Client: My starting design is a 63-residue minibinder against the bacterial protein ApaG.

Target sequence: MSEPQADIEIEVETQYLENESELDQSRYVFAYNIRITNHSPMPIKLVSRYWHITDADEKVQEVNGEGVVGQQPRLEEGQSFQYTSGVILDTPAGIMEGYYDFVSDLGDVIKAPIPPFTLANPASLH

Starting binder: QELSPKEYFELVNPKLAEIIRAVIEAAERRYGPGSQSQYQFEDNPKFIRRVRELAEEVARLLQ

Folding the sequences together gives this model.
């Protein structure tokens, strides 16, 4: 049995920023770009975000925040919103996952899961 | 015209890296080196402003 839900597509791309990293200080800098697309007929507004970030030493960082990069975009049917942000790990690899909270025009709260994705310094994968 | 996340990164990478470096340097001047929590980018006003300006530049290039 399928659950009814808003059809929200989340696409992620990551990049290791070597020149901004300082390996002898255990600073590994990454960027990520996220595109969010509303495929449902119901308009939705992004209200808040949650991140659960785990590094290679199993240390966890959690982020709760309003909006994304200072915005709470409203997405009509078929509309997309794309943004870029950064994250710093103490290890050359880690995992990010979480969710966005949306609200429909009718006041329904919709939690859109963000598929887990890997952050990695390419050199660390040998 | 709409870019994939990968295409977007390929277009913006040098400027995005510059923005991130500037935020890190500012945080280090204020709080000292080494604290990961000091680099919360998505709520940082300087990061927000610079990234939104970059997105507007990209939008102009794609017209």

How does it sit?

Consultant: The binder's first helix lies across the target's strands, with Phe9 against target Ala31, Tyr32 and Asn33. A loop sets binder Phe41 beside target Gly86 to Ile88 and pairs Glu42 with target Arg49. The second helix reaches target Val69 to Gln71. All structures and binding outcomes here are computed predictions, not measurements.

Client: The first variant has Asn13→Leu, Gln40→His and Ala55→Arg. Asn13 hydrogen-bonds to target Gln15, loop residue Gln40 touches target Val63, and Ala55 in the second helix has no steady partner.

Consultant: It is predicted to bind better and becomes the working design. Leu13 rests against Gln15, His40 still meets Val63, and Arg55 reaches target Phe81 while hydrogen-bonding to Gln71 and the Gln82 backbone. Arginine's reach plausibly helps, though the mutations share the credit.

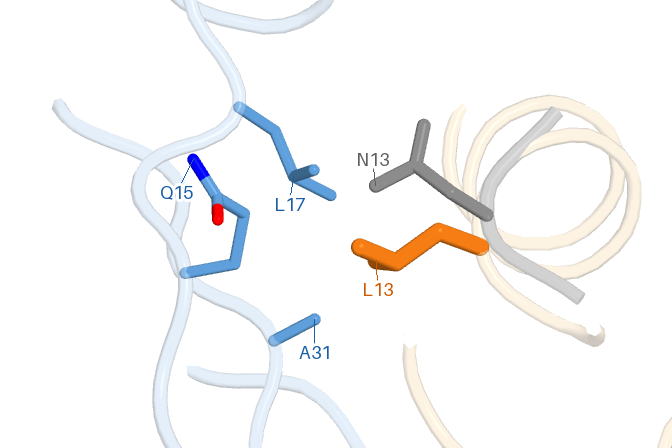
Asn13→Leu near target Gln15, Leu17 and Ala31, with the old side chain gray, the new one orange and target residues blue. Only one of the repeated predictions is pictured each time, with dashes for its possible hydrogen bonds; only those that persist from model to model count as bonds in the text.

Client: What about Tyr8→Phe and Ile20→Met in the first helix? Tyr8 touches target Gln82 and Thr84; Ile20 grazes target Leu17, Val29 and Gly86.

Consultant: Predicted binding is about the same, so neither is kept. Met20 settles against Leu17 and Gly86 while Phe8 loses Thr84, perhaps an even trade.

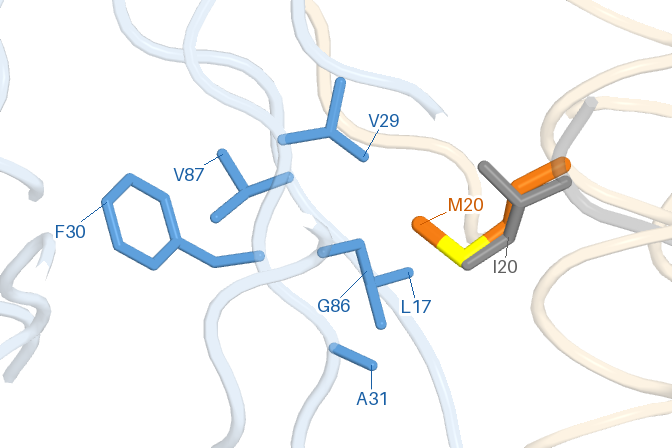
Ile20→Met near target Leu17, Val29 and Gly86.

Client: And Pro5→Ala with Gln38→Phe? Pro5 touches target Glu11 and Arg35; Gln38, in the loop, lies against target Ile88 and pairs with its backbone.

Consultant: The calculation favors this variant, and both mutations carry forward. Ala5 keeps only Arg35. Phe38 retains the backbone pairing, adds a backbone hydrogen bond to target Asp90, and spreads over Ile53, Lys59, Val60, Gln61 and Leu89. Covering that partly hydrophobic patch with a ring is the likely gain.

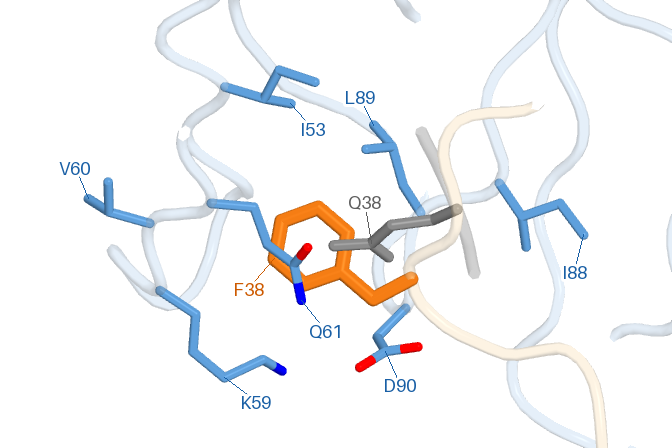
Gln38→Phe near target Ile53, Lys59, Gln61 and Leu89.

Client: Next, Ala17→Val and Arg21→Lys. Ala17 touches target Leu17, and Arg21 forms a salt bridge with target Glu20.

Consultant: The prediction hardly moves, and the working design stays. Val17 adds contact with Glu20, while Lys21 loses the bridge, suggesting that this charge pair is dispensable or compensated.

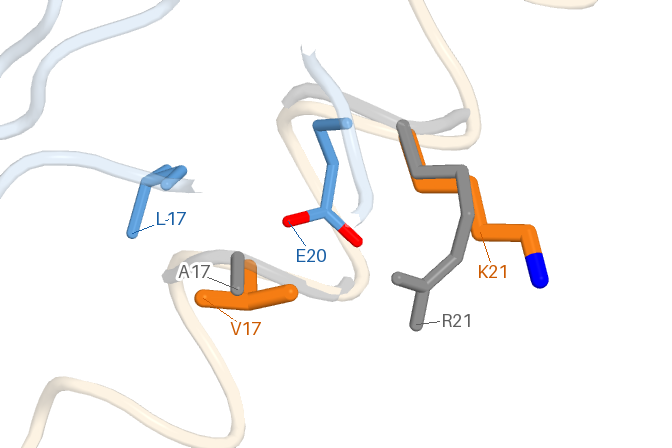
Ala17→Val and Arg21→Lys beside target Leu17 and Glu20.

Client: How about Ile24→Leu and Phe38→Tyr? Ile24 meets target Arg27 and Ile88, and Phe38 covers the target's Ile53 patch.

Consultant: This is a poorer predicted binder, so it is dropped. Leu24 only brushes the target. Tyr38 leaves the patch for Ile88, and binder Tyr39 loses its backbone pairing with that residue. The patch may not accommodate the added hydroxyl, though Leu24 could also contribute.

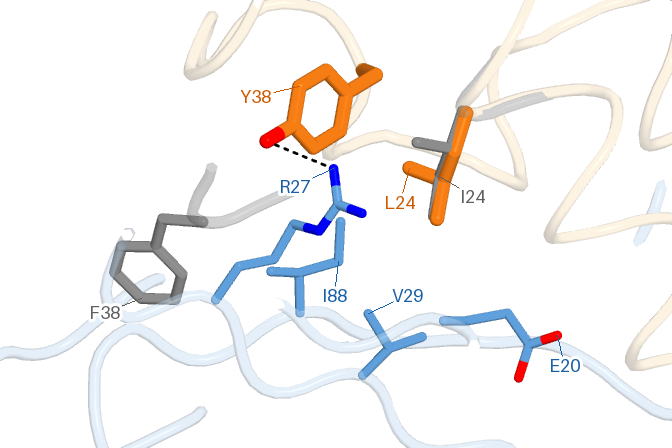
Phe38→Tyr and Ile24→Leu near target Arg27 and Ile88, with the old binder laid onto the new pose.

Client: Then Ala27→Ile and Gln36→Thr? Ala27, in the first helix, has no steady target contact, and loop residue Gln36 skims target Arg27 and Ile88.

Consultant: The pair is predicted to bind more tightly and joins the working design. Neither new side chain gains contacts, so the cause is unclear. Nearby, binder Ser37 gains a hydrogen bond to target Asp90, and Phe38 reaches target Asp55 but loses its Ile88 backbone pairing. The loop may sit differently.

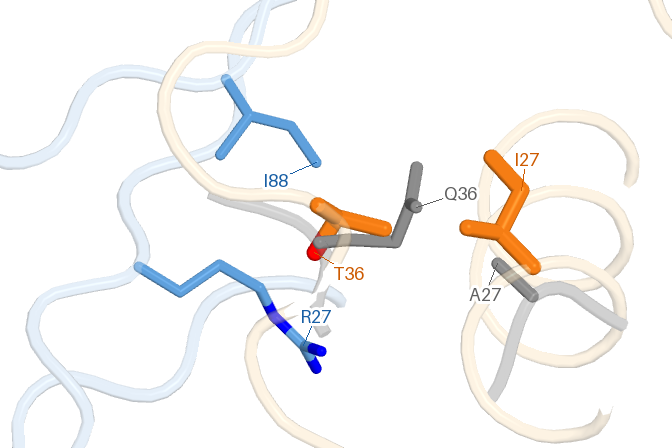
Gln36→Thr and Ala27→Ile with target Arg27 and Ile88.

Client: Consider Leu3→Lys, Phe41→Ile and Glu42→Met. Leu3 makes backbone hydrogen bonds to target Arg35 and Gln82. Phe41 lies along target Gly86 to Ile88, pairing with the Gly86 backbone. Glu42 bridges to target Arg49 and hydrogen-bonds to Tyr32, Ser85 and the Val69 backbone.

Consultant: Predicted binding is far worse, and the variant is rejected. Lys3 keeps only Arg35, Ile41 only touches Gly86, and Met42 turns to target Trp51 and Val63. Methionine cannot replace a carboxylate's charge and hydrogen bonds, which probably compounds the loss of the ring.

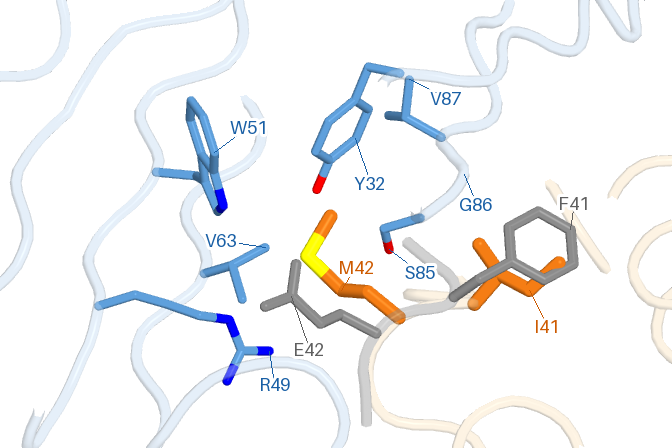
Glu42→Met and Phe41→Ile near target Tyr32, Arg49, Trp51 and Gly86.

Client: What of Phe41→Lys, at that same target strand, with Ile48→Leu? Ile48, in the second helix, touches target Val69 and Gly70.

Consultant: The calculation strongly disfavors it, so the working design stands. Leu48 still meets Val69, but Lys41 has no steady contact. A flexible, charged chain seems ill suited to the nonpolar stretch that phenylalanine covers.

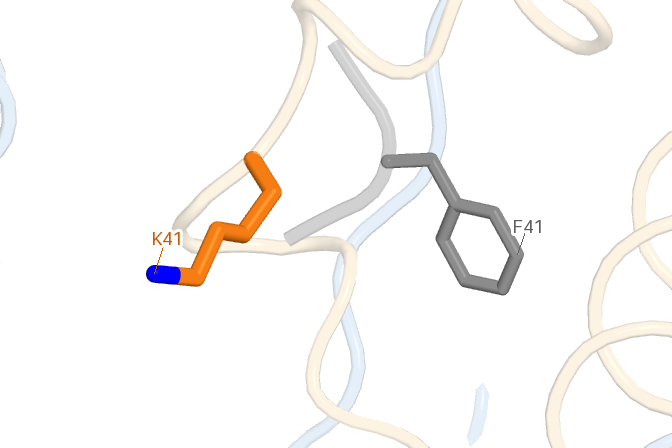
Phe41→Lys, with the old binder laid onto the new pose and no target residue close enough to draw.

Client: Now Lys6→Arg, Ile24→Phe and Val51→Leu. Lys6 grazes target Glu13, Ile24 touches target Ile88, and Val51 skims target Thr84.

Consultant: They leave predicted binding essentially unchanged and are not adopted. Arg6 leans on Glu13, Phe24 adds target Glu20 and Arg27, and Leu51 reaches target Val69. Losses at binder Leu3, Tyr8 and Tyr39 may offset those gains.

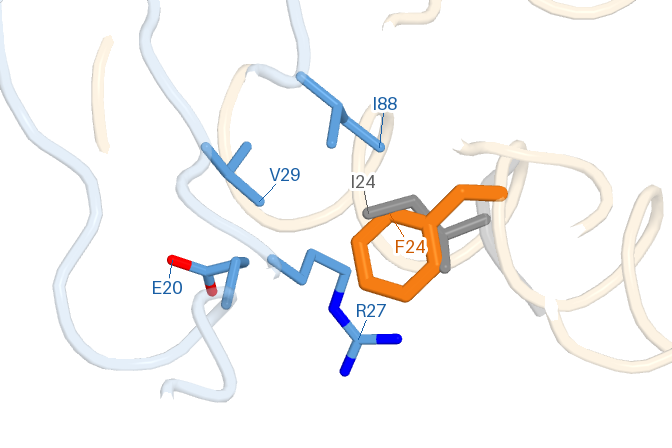
Ile24→Phe among target Glu20, Arg27, Val29 and Ile88.

Client: And Phe38→Ile, His40→Asp and Arg55→Glu? Phe38 covers its patch, His40 hydrogen-bonds to target Tyr32 and touches Ile53, Val63 and Val87, and Arg55 meets target Phe81 and the Gln82 backbone.

Consultant: This variant is predicted to bind more weakly and is set aside. Ile38 holds only target Gln61, and Glu55 makes just glancing contact. Asp40 gains a salt bridge with target Arg49 but keeps only Val63 of its old partners. The new charge pair apparently cannot repay the lost packing.

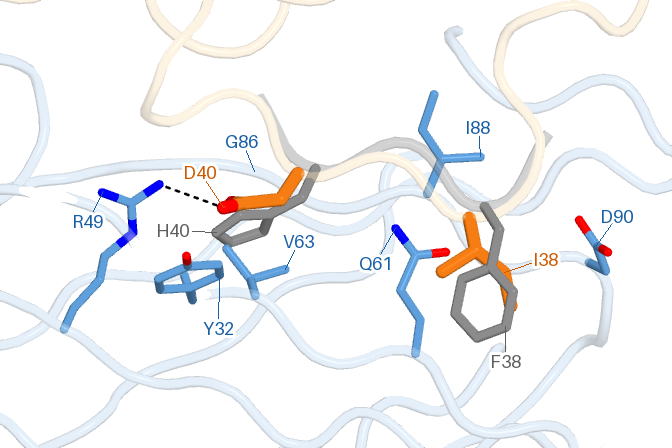
Phe38→Ile and His40→Asp near target Tyr32, Arg49, Gln61 and Val63.

Client: What happens with Ala17→Phe and Phe47→Pro? Ala17 now just brushes target Leu17 and Glu20; Phe47, in the second helix, rests against target Ser85.

Consultant: It is a far poorer predicted binder and is discarded. No reliable pose emerges, so contacts cannot explain it. Proline might disrupt the helix, or the bulky Phe17 might crowd the interface.

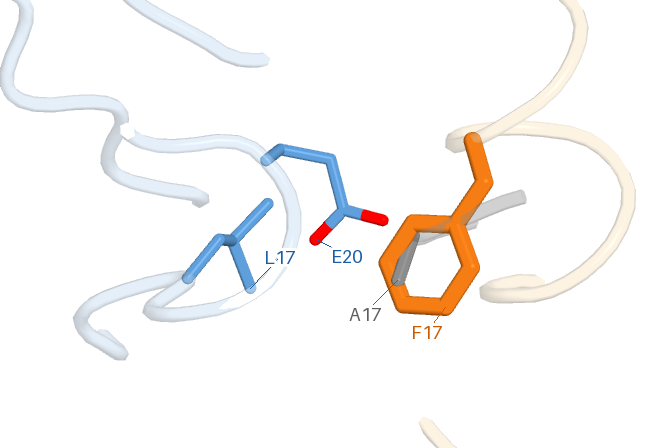
Ala17→Phe with target Leu17 and Glu20.

Client: Suppose Phe41→Ser comes with Phe47→Tyr, changing the rings beside target Gly86 and Ser85 respectively.

Consultant: That is predicted to bind far worse, and neither is retained. Ser41 preserves the Gly86 backbone pairing, and Tyr47 adds hydrogen bonds to target Thr84 and Ser85. Yet position 41 loses Val87 and Ile88, and binder Glu42 loses its Ser85 bond. Backbone pairing seems insufficient without the ring.

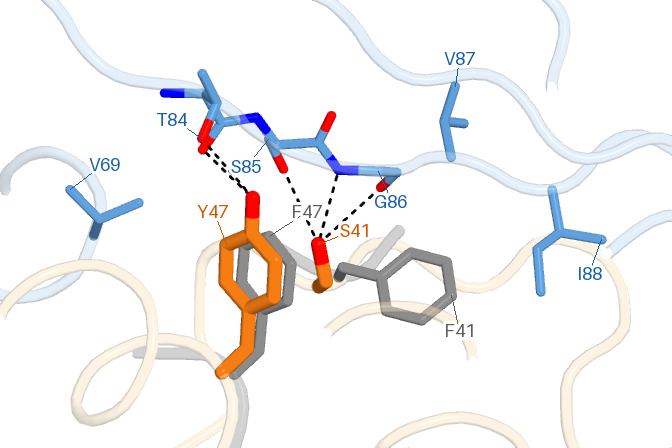
Phe47→Tyr and Phe41→Ser along target Thr84 to Ile88.

Client: How do Tyr8→Trp and Thr36→Val fare? Tyr8 touches target Gln82 and Thr84, while Thr36 skims target Arg27 and Ile88.

Consultant: The calculation shows no real preference, so nothing changes. Trp8 trades Thr84 for target Asn33, and Val36 sits against Ile88. Position 8 appears to tolerate different aromatic rings.

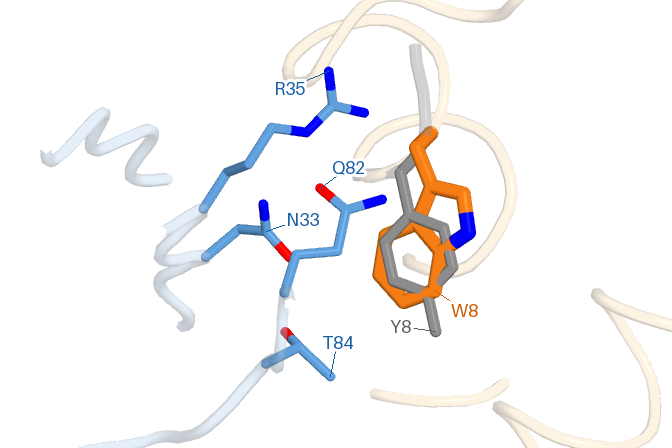
Tyr8→Trp near target Asn33, Arg35, Gln82 and Thr84.

Client: And Leu13→Ile with His40→Tyr? Leu13 touches target Gln15, and His40 sits among target Tyr32, Ile53, Val63 and Val87.

Consultant: Predicted binding stays level, and the working design remains. Ile13 keeps Gln15. Tyr40 holds Val63, touches target Trp51 and hydrogen-bonds to Arg49, but binder Asp43 loses its Arg49 bridge and Glu42 its Tyr32 bond. The polar contacts seem reshuffled without net gain.

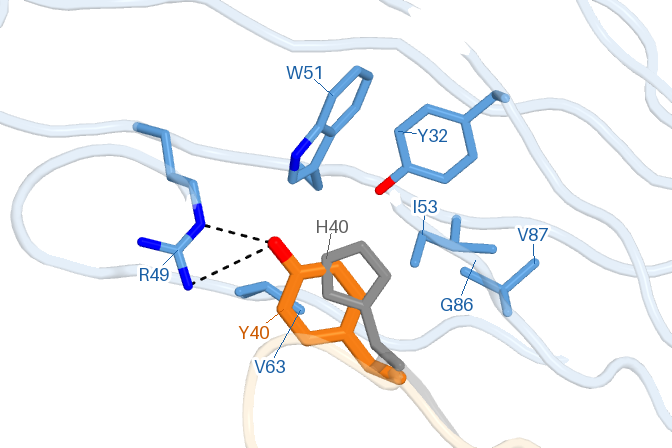
His40→Tyr near target Tyr32, Arg49, Trp51 and Val63.

Client: What about Phe9→Trp and Phe38→Pro? Phe9 spans target Glu13 to Gln15 and Ala31 to Asn33; Phe38 covers the Ile53 patch.

Consultant: The calculation disfavors the pair, which is dropped. Trp9 keeps those partners and adds target Thr84, but Pro38 touches only Gln61 and loses the Asp90 bond. Uncovering the patch again looks like the main cost.

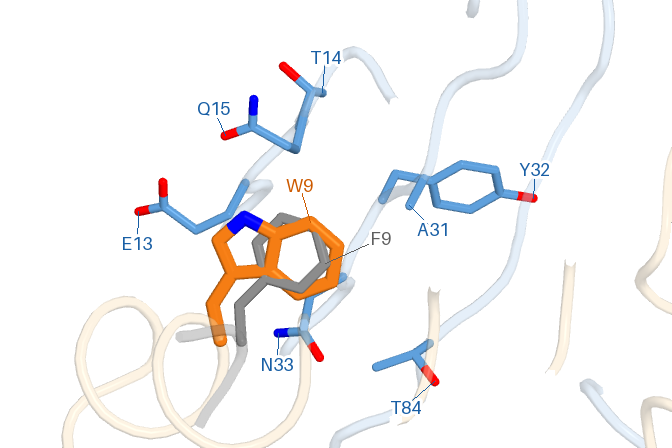
Phe9→Trp near target Gln15, Ala31, Asn33 and Thr84.

Client: Take Phe41→Gln and Glu42→His, replacing the ring along target Gly86 to Ile88 and the acid paired with target Arg49.

Consultant: This is predicted to bind much more weakly and is not kept. The pose shifts, and neither new residue holds a steady contact. The original pair probably anchors the loop.

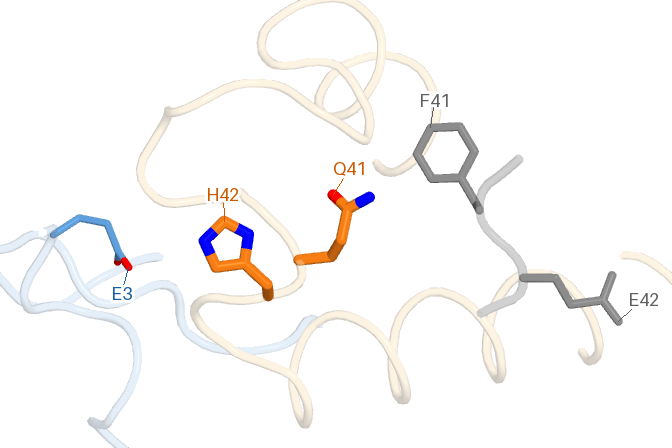
Glu42→His and Phe41→Gln with target Glu3, the old binder laid onto the new pose.

Client: And His40→Trp with Arg55→Asn? His40 hydrogen-bonds to target Tyr32, and Arg55 reaches target Phe81 and Gln82.

Consultant: The result is a poorer predicted binder, also left behind. Trp40 adds target Trp51 and Met96 to histidine's nonpolar partners but lacks the Tyr32 bond. Asn55 loses steady contact, probably being too short. Either loss could matter.

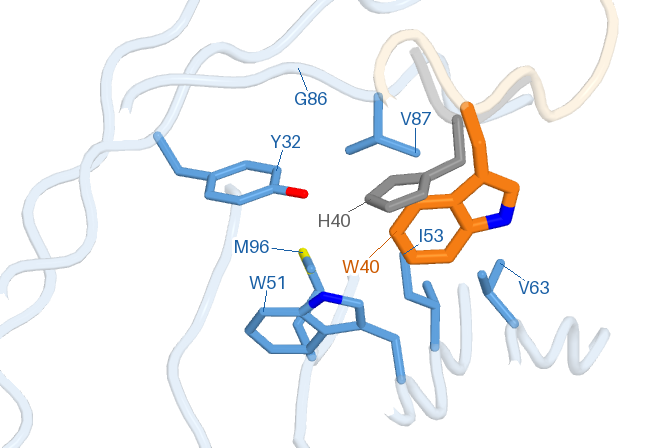
His40→Trp near target Tyr32, Trp51, Ile53 and Met96.

Client: What about Lys6→Arg, Phe9→Tyr and Ile24→Asp? Lys6 grazes target Glu13, Phe9 lies across the strands around target Ala31, and Ile24 touches target Ile88.

Consultant: It is predicted to bind worse and is not adopted. Arg6 and Asp24 form salt bridges with target Glu13 and Arg27. Tyr9 hydrogen-bonds to the target's Gln15 backbone but loses Tyr32, and Asp24 gives up Ile88. Added polar groups may cost more in lost water and packing than they return.

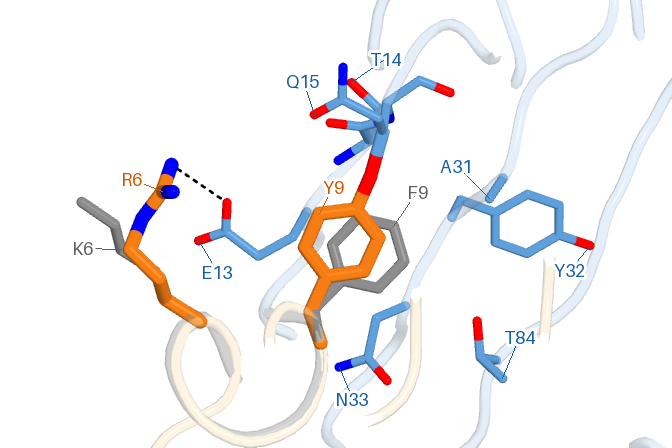
Phe9→Tyr and Lys6→Arg near target Glu13, Gln15 and Tyr32.

Client: Which design comes out best?

Consultant: The one carrying Pro5→Ala, Asn13→Leu, Ala27→Ile, Gln36→Thr, Gln38→Phe, Gln40→His and Ala55→Arg. It is predicted to bind far better than the start, with a confidently modelled interface.

Final sequence: QELSAKEYFELVLPKLAEIIRAVIEAIERRYGPGSTSFYHFEDNPKFIRRVRELREEVARLLQ

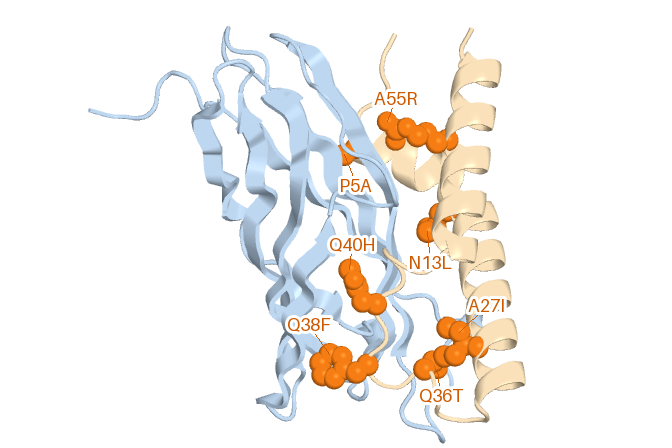
The final complex, with the target pale blue, the binder pale orange and side chains that differ from the start as orange spheres.

Client: So what does this target want from a binder?

Consultant: The predictions favor a loop with Phe41 along target Gly86 to Ile88, Glu42 in the polar site around target Arg49, Tyr32 and Ser85, and Phe38 over the Ile53 patch. Binder position 40 takes histidine or tyrosine, rings that can hydrogen-bond. On the helices, they favor keeping Phe9 across the target's strands, a nonpolar residue at 24, and Arg55 reaching the target's Gln82 backbone. Binder positions 8 and 13 seem more forgiving.

Because mutations come in groups, individual roles remain inferences. Still, the predictions argue against replacing Phe38, Phe41 or Glu42, combining a bulky residue 17 with proline at 47, or trading nonpolar packing for extra salt bridges.